The target is the bacterial large ribosomal subunit protein uL23: MDLDQVIIKPVITEKSTLIRDKQNKYVFIVDKKADKISIYKAIKNMFNVSPLKINVINVGGKLKRVRYKYGFTSSFKKAVITLKKGDKIAIFEGV

The starting binder is a nanobody, numbered sequentially along its chain: DVQLQASGGGSVQAGGSLRLSCVASQNLSRNYLMGWYRQVPGSQRERVALIFRSSTEYAGSVEGRFTISRDNAKNSIYLQMNNLKPEDSAVYYCRAARRGSYWGQGTQVTVSS

Backbone model:
């Protein structure tokens, strides 16, 4: 997998901001086919940090009714990146 | 170092529109998070809108009224502000972040009743 395709977007919510501030954990949506090794390399390449820990969470689609049909919302994969104290990912910093 | 130049501020009546522009001094890769923040005197800067690749996010107070966009060929982002309210009055700053974080100079937006 091309490393440039691994990270899809940061997750910047009130909840993700709290765990970043309290536990130095950063949340991304990643490609469904990404594994921990590729996620590690992508984070290191993009942000110049070496994660201590990477937790991967598969989030399944939800059954949803749209008009007269049923379908699933998109499934996605989250990566929770734990950094050592002193390391930051600047894109998550608020004012 | 990346330099950012924000422009497009001004005075407008409530209900009006403005378009802010922010130009980077160099070509920024799609891996930069870019966005708009605003600040009133005595307060912290607040996040208004963010763009990362094809994803956008907005503060609840501006959602549906403001649109962030990005033109990579011009090294620019924009903030289209519609249906402006007096509470939108602030100095608006653009930001680019990847390994480091860079801020533009502010541009004043003033919305009168």
């Amino acid at each position: 997998m091309d490393l440039d395709q691994v990270i899809i977007k940061p997750v910047i919510t009130e909840k993700s901001t709290l765990i970043r501030d309290k536990q130095n954990k950063y949340v991304f949506i990643v490609d469904k086919k990404a594994d921990k090794i590729s996620i590690y390399k992508a984070i290191k390449n993009m942000f110049n940090v070496s994660p201590l820990k990477i937790n991967v969470i598969n989030v399944g689609g939800k059954l949803k009714r749209v008009r007269y049909k049923y379908g699933f919302t998109s499934s996605f994969k989250k990566a929770v990146i734990t950094l050592k104290k002193g390391d930051k990912i600047a894109i998550f910093e608020g004012v | 170092d990346v330099q950012l130049q924000a422009s497009g501020g001004g005075s407008v009546q409530a209900g009006g529109s403005l378009r802010l522009s922010c130009v980077a001094s160099q070509n920024l890769s799609r891996n930069y998070l870019m966005g708009w923040y605003r600040q009133v005197p005595g307060s912290q800067r607040e996040r208004v809108a963010l763009i990362f690749r094809s994803s956008t996010e907005y503060a609840g107070s501006v959602e549906g009224r403001f649109t962030i966009s990005r033109d990579n060929a011009k090294n620019s982002i924009y903030l289209q502000m519609n249906n402006l309210k007096p509470e939108d009055s602030a100095v608006y700053y653009c930001r680019a972040a990847r390994r480091g974080s860079y801020w533009g100079q502010g541009t004043q937006v003033t919305v009168s009743s």

The target's site includes D4, the stretch from I7 to I12, a patch around M46 and F47, and the end of the chain from A90 to V95. The binder meets it with all three CDR loops and some framework residues. All structures and binding effects here are computed, and none has been tested experimentally.

## Round 1: N31L and E57P

Is the binder worse with N31L in CDR1 and E57P in CDR2?

Result: Yes, predicted binding is far worse. Binder N31 rests against target M46, while E57 only grazes target I12. The variant has no reliable pose, and either substitution could be responsible.

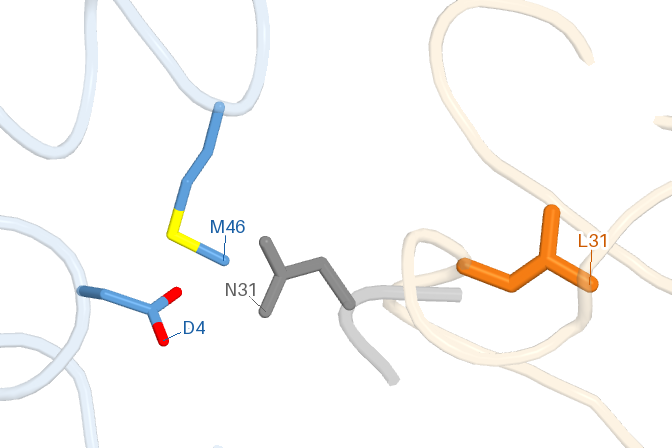
N31L laid onto the earlier pose near target D4 and M46, with the old side chain gray, the new one orange and target residues blue. Only one of the repeated predictions is pictured each time, with dashes for its possible hydrogen bonds; the description keeps to bonds found in a majority of the models.

## Round 2: R95D

How does R95D in CDR3 change binding?

Result: It is predicted to weaken it. Arginine hydrogen-bonds to the backbone of target A90 and E93, whereas aspartate hardly reaches target I91. A short acid probably cannot replace a long hydrogen-bond donor, despite new contacts elsewhere.

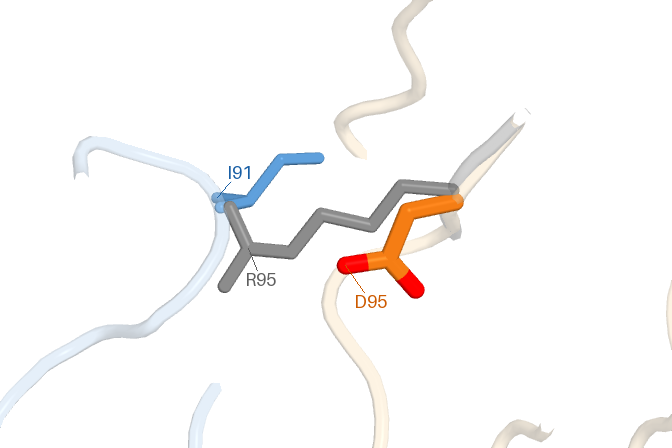
R95D near target I91, with the old binder laid onto the new pose.

## Round 3: L33T

Does L33T in CDR1 help, hurt or make no difference?

Result: It hurts predicted binding. Both side chains pack against target I91, but the smaller, more polar threonine may cover that hydrophobic surface less well.

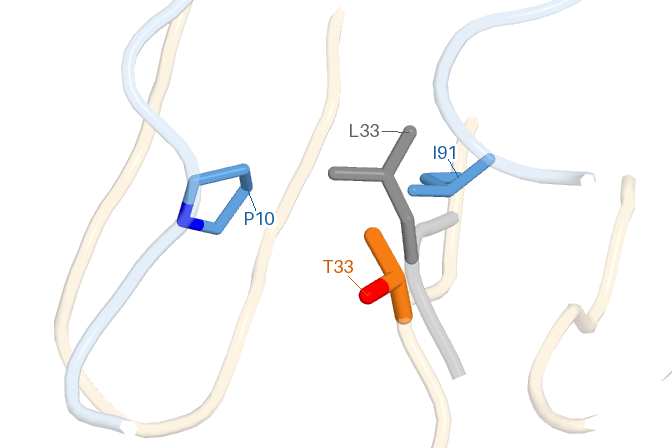
L33T beside target P10 and I91.

## Round 4: A97I

Does A97I in CDR3 make a worse binder?

Result: Yes, it is predicted to bind worse. Alanine sits against target A90 and I91, and with isoleucine the model finds no dependable pose. The space may be too tight for a branched side chain.

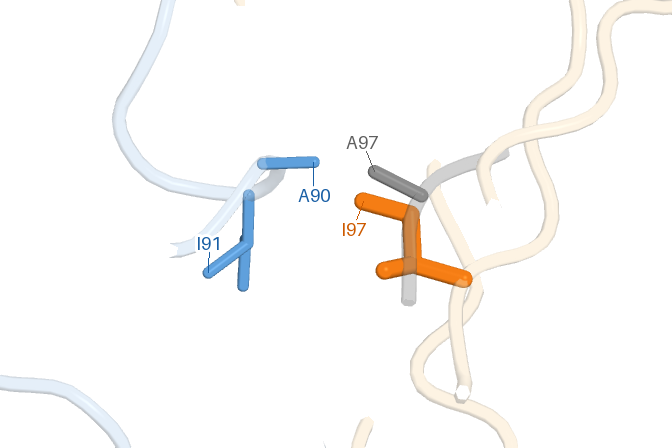
A97I beside target A90 and I91.

## Round 5: L50F and S101D

How does binding compare with L50F in CDR2 and S101D in CDR3?

Result: Predicted binding is about the same, and neither is kept. Phenylalanine packs on target P10 and I12, where leucine only brushed I12. Aspartate, like serine, scarcely meets target A90. Binder E57 gains a salt bridge to target K9 while binder R30 loses one to target D4, so the changes may cancel.

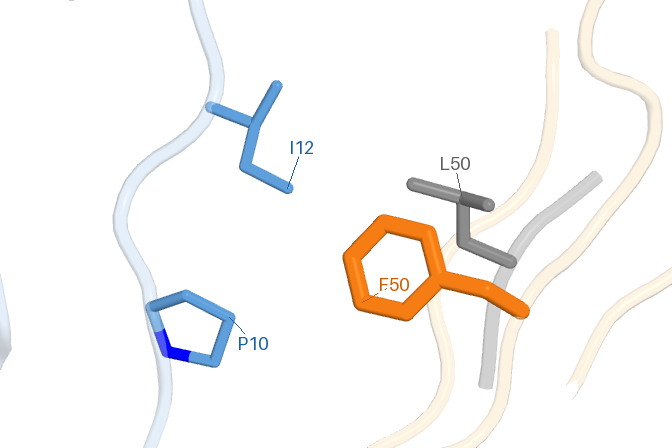
L50F beside target P10 and I12.

## Round 6: S101Y

Is S101Y helpful, harmful or neutral?

Result: It helps predicted binding and joins the working design. Serine only skims target A90, but tyrosine lies against target E93 and G94, its broad ring plausibly suiting the exposed backbone at a glycine. Binder R95 also gains a hydrogen bond to the backbone of target I91 and packs on target V95.

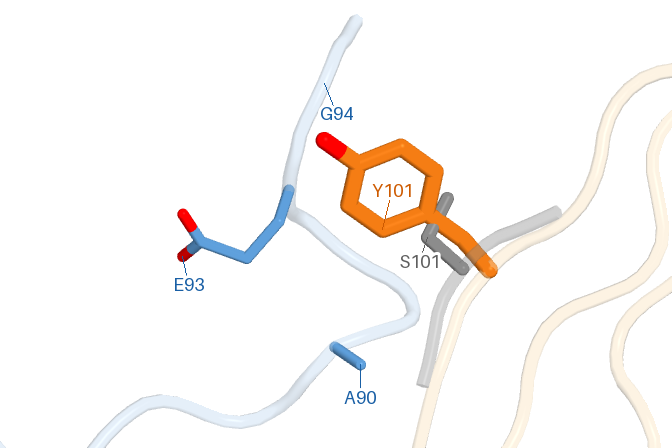
S101Y near target A90, E93 and G94.

## Round 7: R95P

Is the binder worse after R95P?

Result: Yes, modeled binding is worse. Proline packs on target I91 but cannot donate arginine's hydrogen bonds to the backbone of target A90, I91 and E93, and the pose shifts. As with aspartate, losing those bonds is the likely cost.

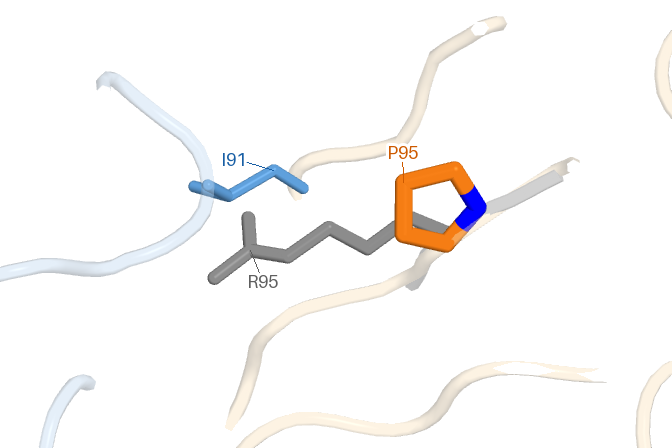
R95P near target I91, with the old binder laid onto the new pose.

## Round 8: N31Y and A97W

How does the variant with N31Y and A97W bind?

Result: More weakly than the working design, by prediction. Tyrosine keeps neither asparagine's hydrogen bond to target D4 nor its packing on target M46. Tryptophan extends alanine's contact with target I91 to V95 and the E93 backbone, but binder R95 loses its bonds to target A90 and I91. Crowding is plausible, though the two effects cannot be separated.

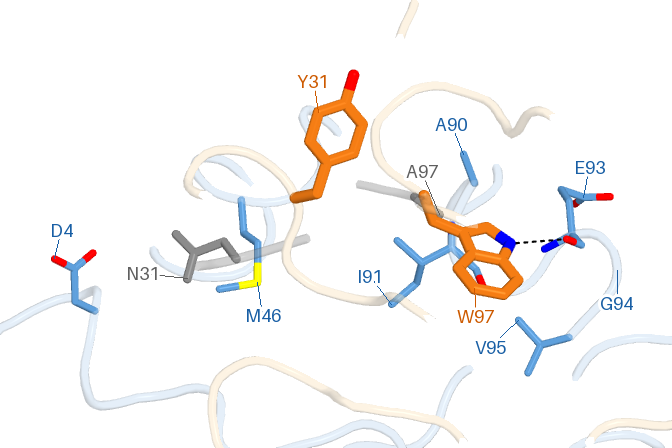
A97W and N31Y with target D4, M46, A90, I91 and E93 to V95.

## Round 9: G100A and Y101N

Do G100A and Y101N in CDR3 help, hurt or make no difference?

Result: The pair is predicted to be neutral and is not kept. Alanine, like glycine, only brushes target A90. Asparagine trades tyrosine's packing for hydrogen bonds to target E93 and the A90 backbone, perhaps an even exchange.

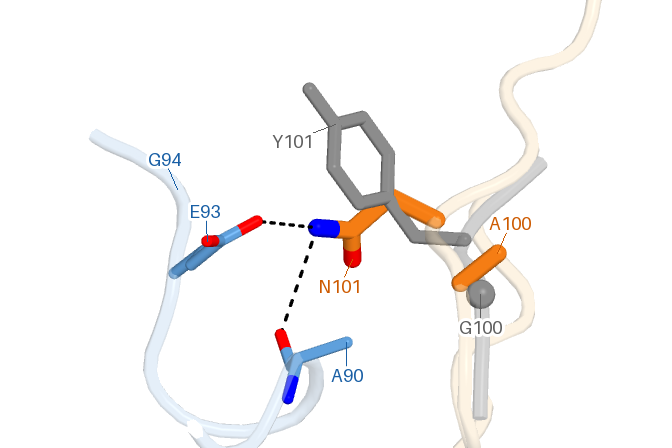
Y101N and G100A near target A90, E93 and G94.

## Round 10: F52L and S55R

Do F52L and S55R in CDR2 make a worse binder?

Result: Yes, far worse in the prediction, with no trustworthy pose. Binder F52 spans target I8, K9, P10 and M46, and S55 touches target K9. Leucine may cover too little, or arginine may repel the lysine.

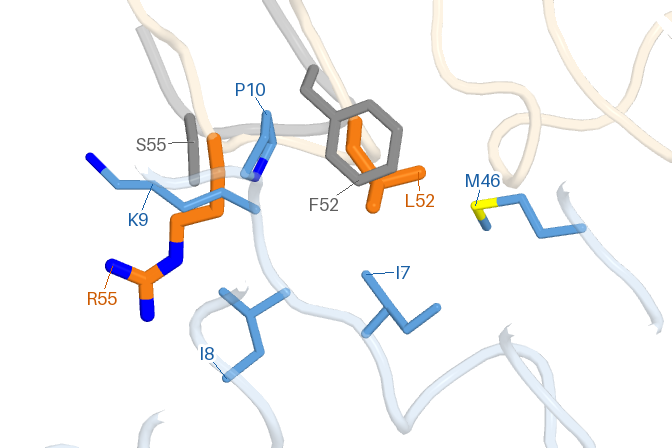
F52L and S55R near target I7 to P10 and M46.

## Round 11: R98L

How does R98L in CDR3 change binding?

Result: Predicted binding tightens, and the working design takes on L98. Arginine hydrogen-bonds to the backbone of target M46, while leucine packs against target M46 and F47. These nonpolar side chains seem to reward a well-fitting hydrophobic partner.

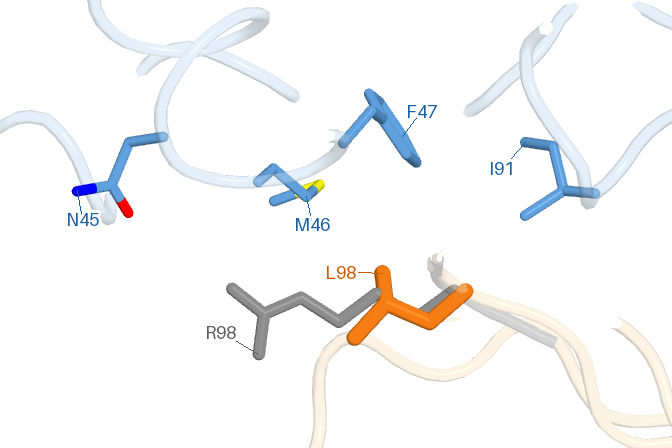
R98L near target N45, M46, F47 and I91.

## Round 12: G100N

Is G100N helpful, harmful or neutral?

Result: It is neutral in the model, so the working design stays as it is. Both glycine and asparagine make only glancing contact with target A90.

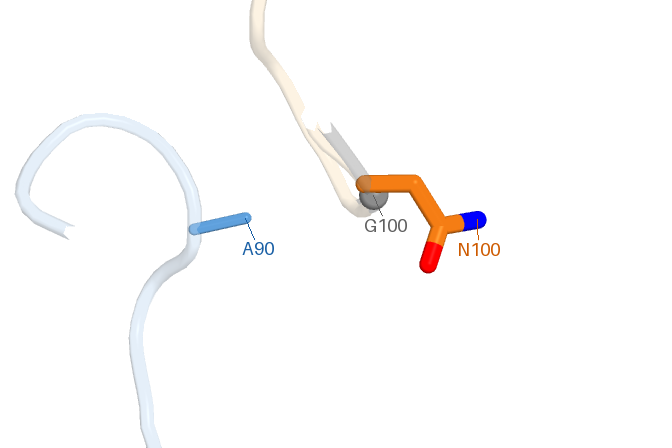
G100N near target A90.

## Round 13: F52H

Is the binder worse after F52H?

Result: Yes, it is expected to bind far worse. Phenylalanine covers target I7 through P10 and M46, while histidine yields no convincing pose. A smaller, polar ring probably suits this largely nonpolar surface poorly.

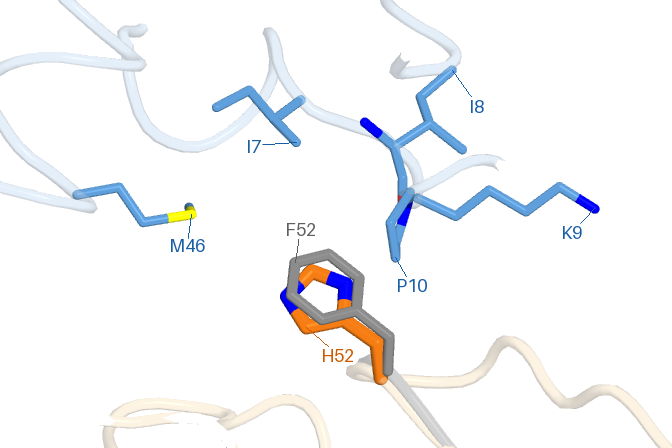
F52H laid onto the earlier pose near target I7 to P10 and M46.

## Round 14: R99L and G100N

How does binding compare with R99L and G100N in CDR3?

Result: It is predicted to be tighter, and both enter the working design. Leucine gives up arginine's hydrogen bonds to the backbone of target N45 and M46 and its contact with N48, but still packs on target F47. Binder N100 stays peripheral. Since G100N alone is neutral, R99L probably supplies the gain, perhaps through a better hydrophobic match, although no added contact explains it.

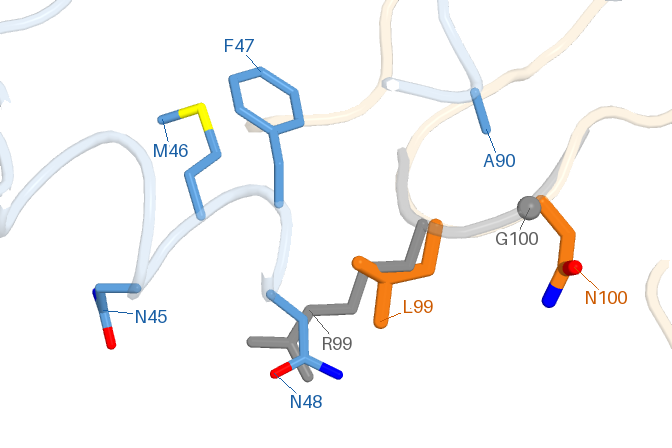
R99L and G100N near target N45 to N48 and A90.

## Round 15: L98M

Does L98M help, hurt or make no difference?

Result: It hurts predicted binding badly. Leucine packs on target F47, but methionine only grazes that residue and its neighbors, and binder F52 loses contact with target I7 and M46. Both side chains are hydrophobic, so shape appears to matter too.

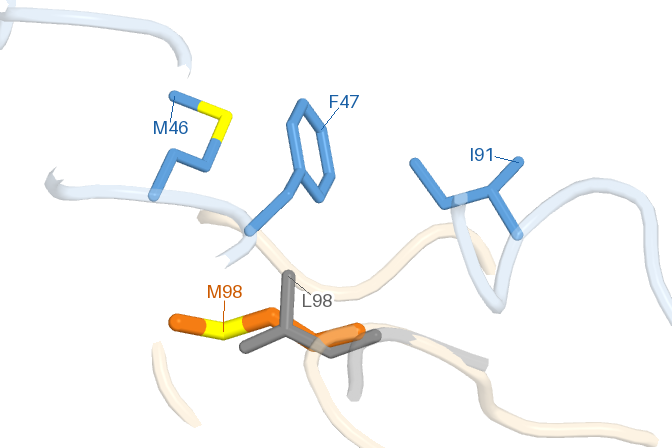
L98M near target M46, F47 and I91.

## Round 16: L50V and L99D

Do L50V and L99D make a worse binder?

Result: Yes, predicted binding is far worse. Valine loses leucine's faint contact with target I12. Aspartate abandons the packing on target F47 and just skims target A90. A charge beside that nonpolar ring is a plausible culprit, but neither substitution is tested alone.

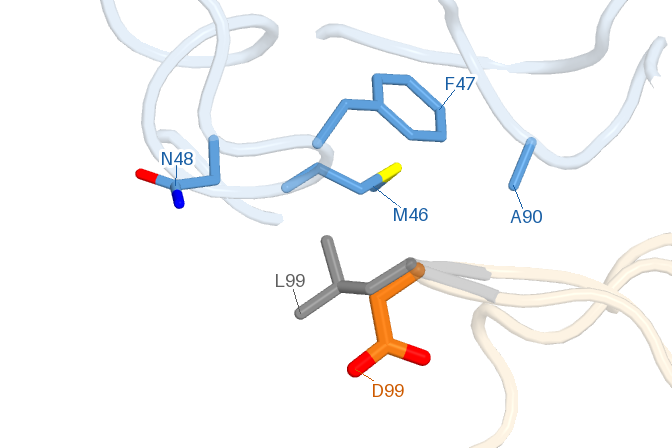
L99D near target M46, F47, N48 and A90.

## Round 17: Y101Q

How does the Y101Q variant bind?

Result: Much more weakly than the working design, according to the model. Glutamine hardly meets target E93 and G94, where tyrosine packs, and binder R95 and W103 both lose contact with target V95. It seems to offer neither the ring's packing nor asparagine's hydrogen bonds.

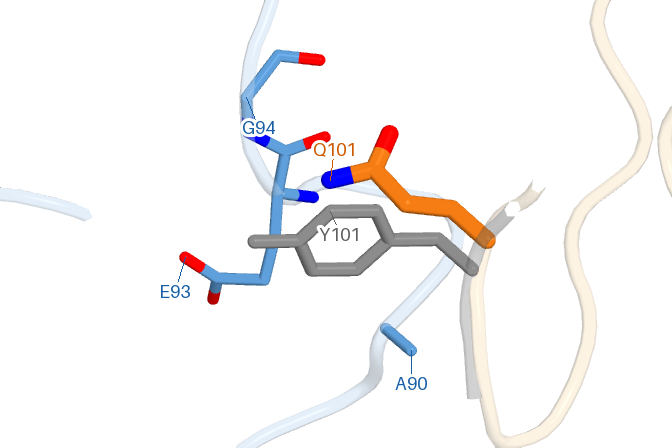
Y101Q near target A90, E93 and G94.

## Round 18: R30D

Is R30D in CDR1 helpful, harmful or neutral?

Result: It hurts predicted binding. Arginine forms a salt bridge with target D4, whereas aspartate makes no lasting contact, and binder R53 loses its own bridge to that residue. Repulsion between the acids is the likely reason.

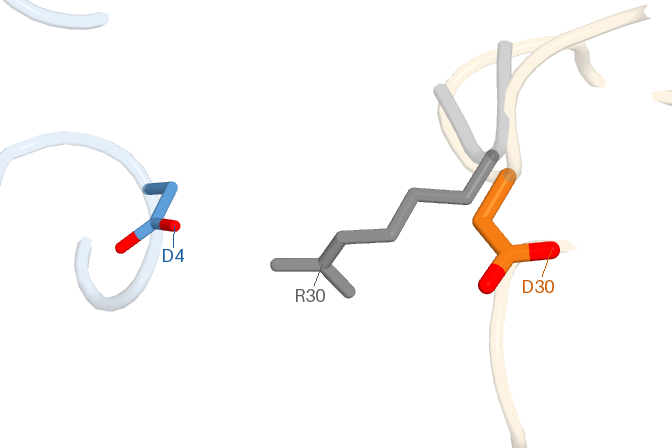
R30D near target D4.

## The final design

The best design carries S101Y, R98L, R99L and G100N, all in CDR3. It has a confidently modeled interface and is predicted to bind far better than the start.

Its sequence is: DVQLQASGGGSVQAGGSLRLSCVASQNLSRNYLMGWYRQVPGSQRERVALIFRSSTEYAGSVEGRFTISRDNAKNSIYLQMNNLKPEDSAVYYCRAALLNYYWGQGTQVTVSS

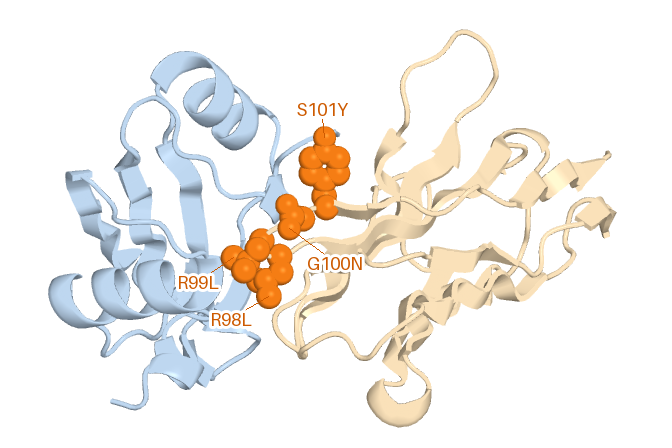
The final complex, with the target pale blue, the binder pale orange and side chains that differ from the start as orange spheres.

## What this target wants

The predictions favor hydrophobic side chains of the right shape: leucines at binder positions 98 and 99 against target F47, phenylalanine at 52 across target I7 to P10 and M46, and leucine at 33 with a small alanine at 97 against target I91. Tyrosine at 101 suits target E93 and G94, though asparagine may also serve. Position 100 appears tolerant.

They also favor specific polar anchors. Binder R95 donates hydrogen bonds to the backbone of target A90, I91 and E93, while binder R30 and R53 pair with target D4.

The models argue against acids at binder positions 30 and 95, proline at 95, extra bulk at 97, and smaller polar replacements at 33 and 52. Even methionine for leucine at 98, or glutamine for tyrosine at 101, carries a large predicted cost.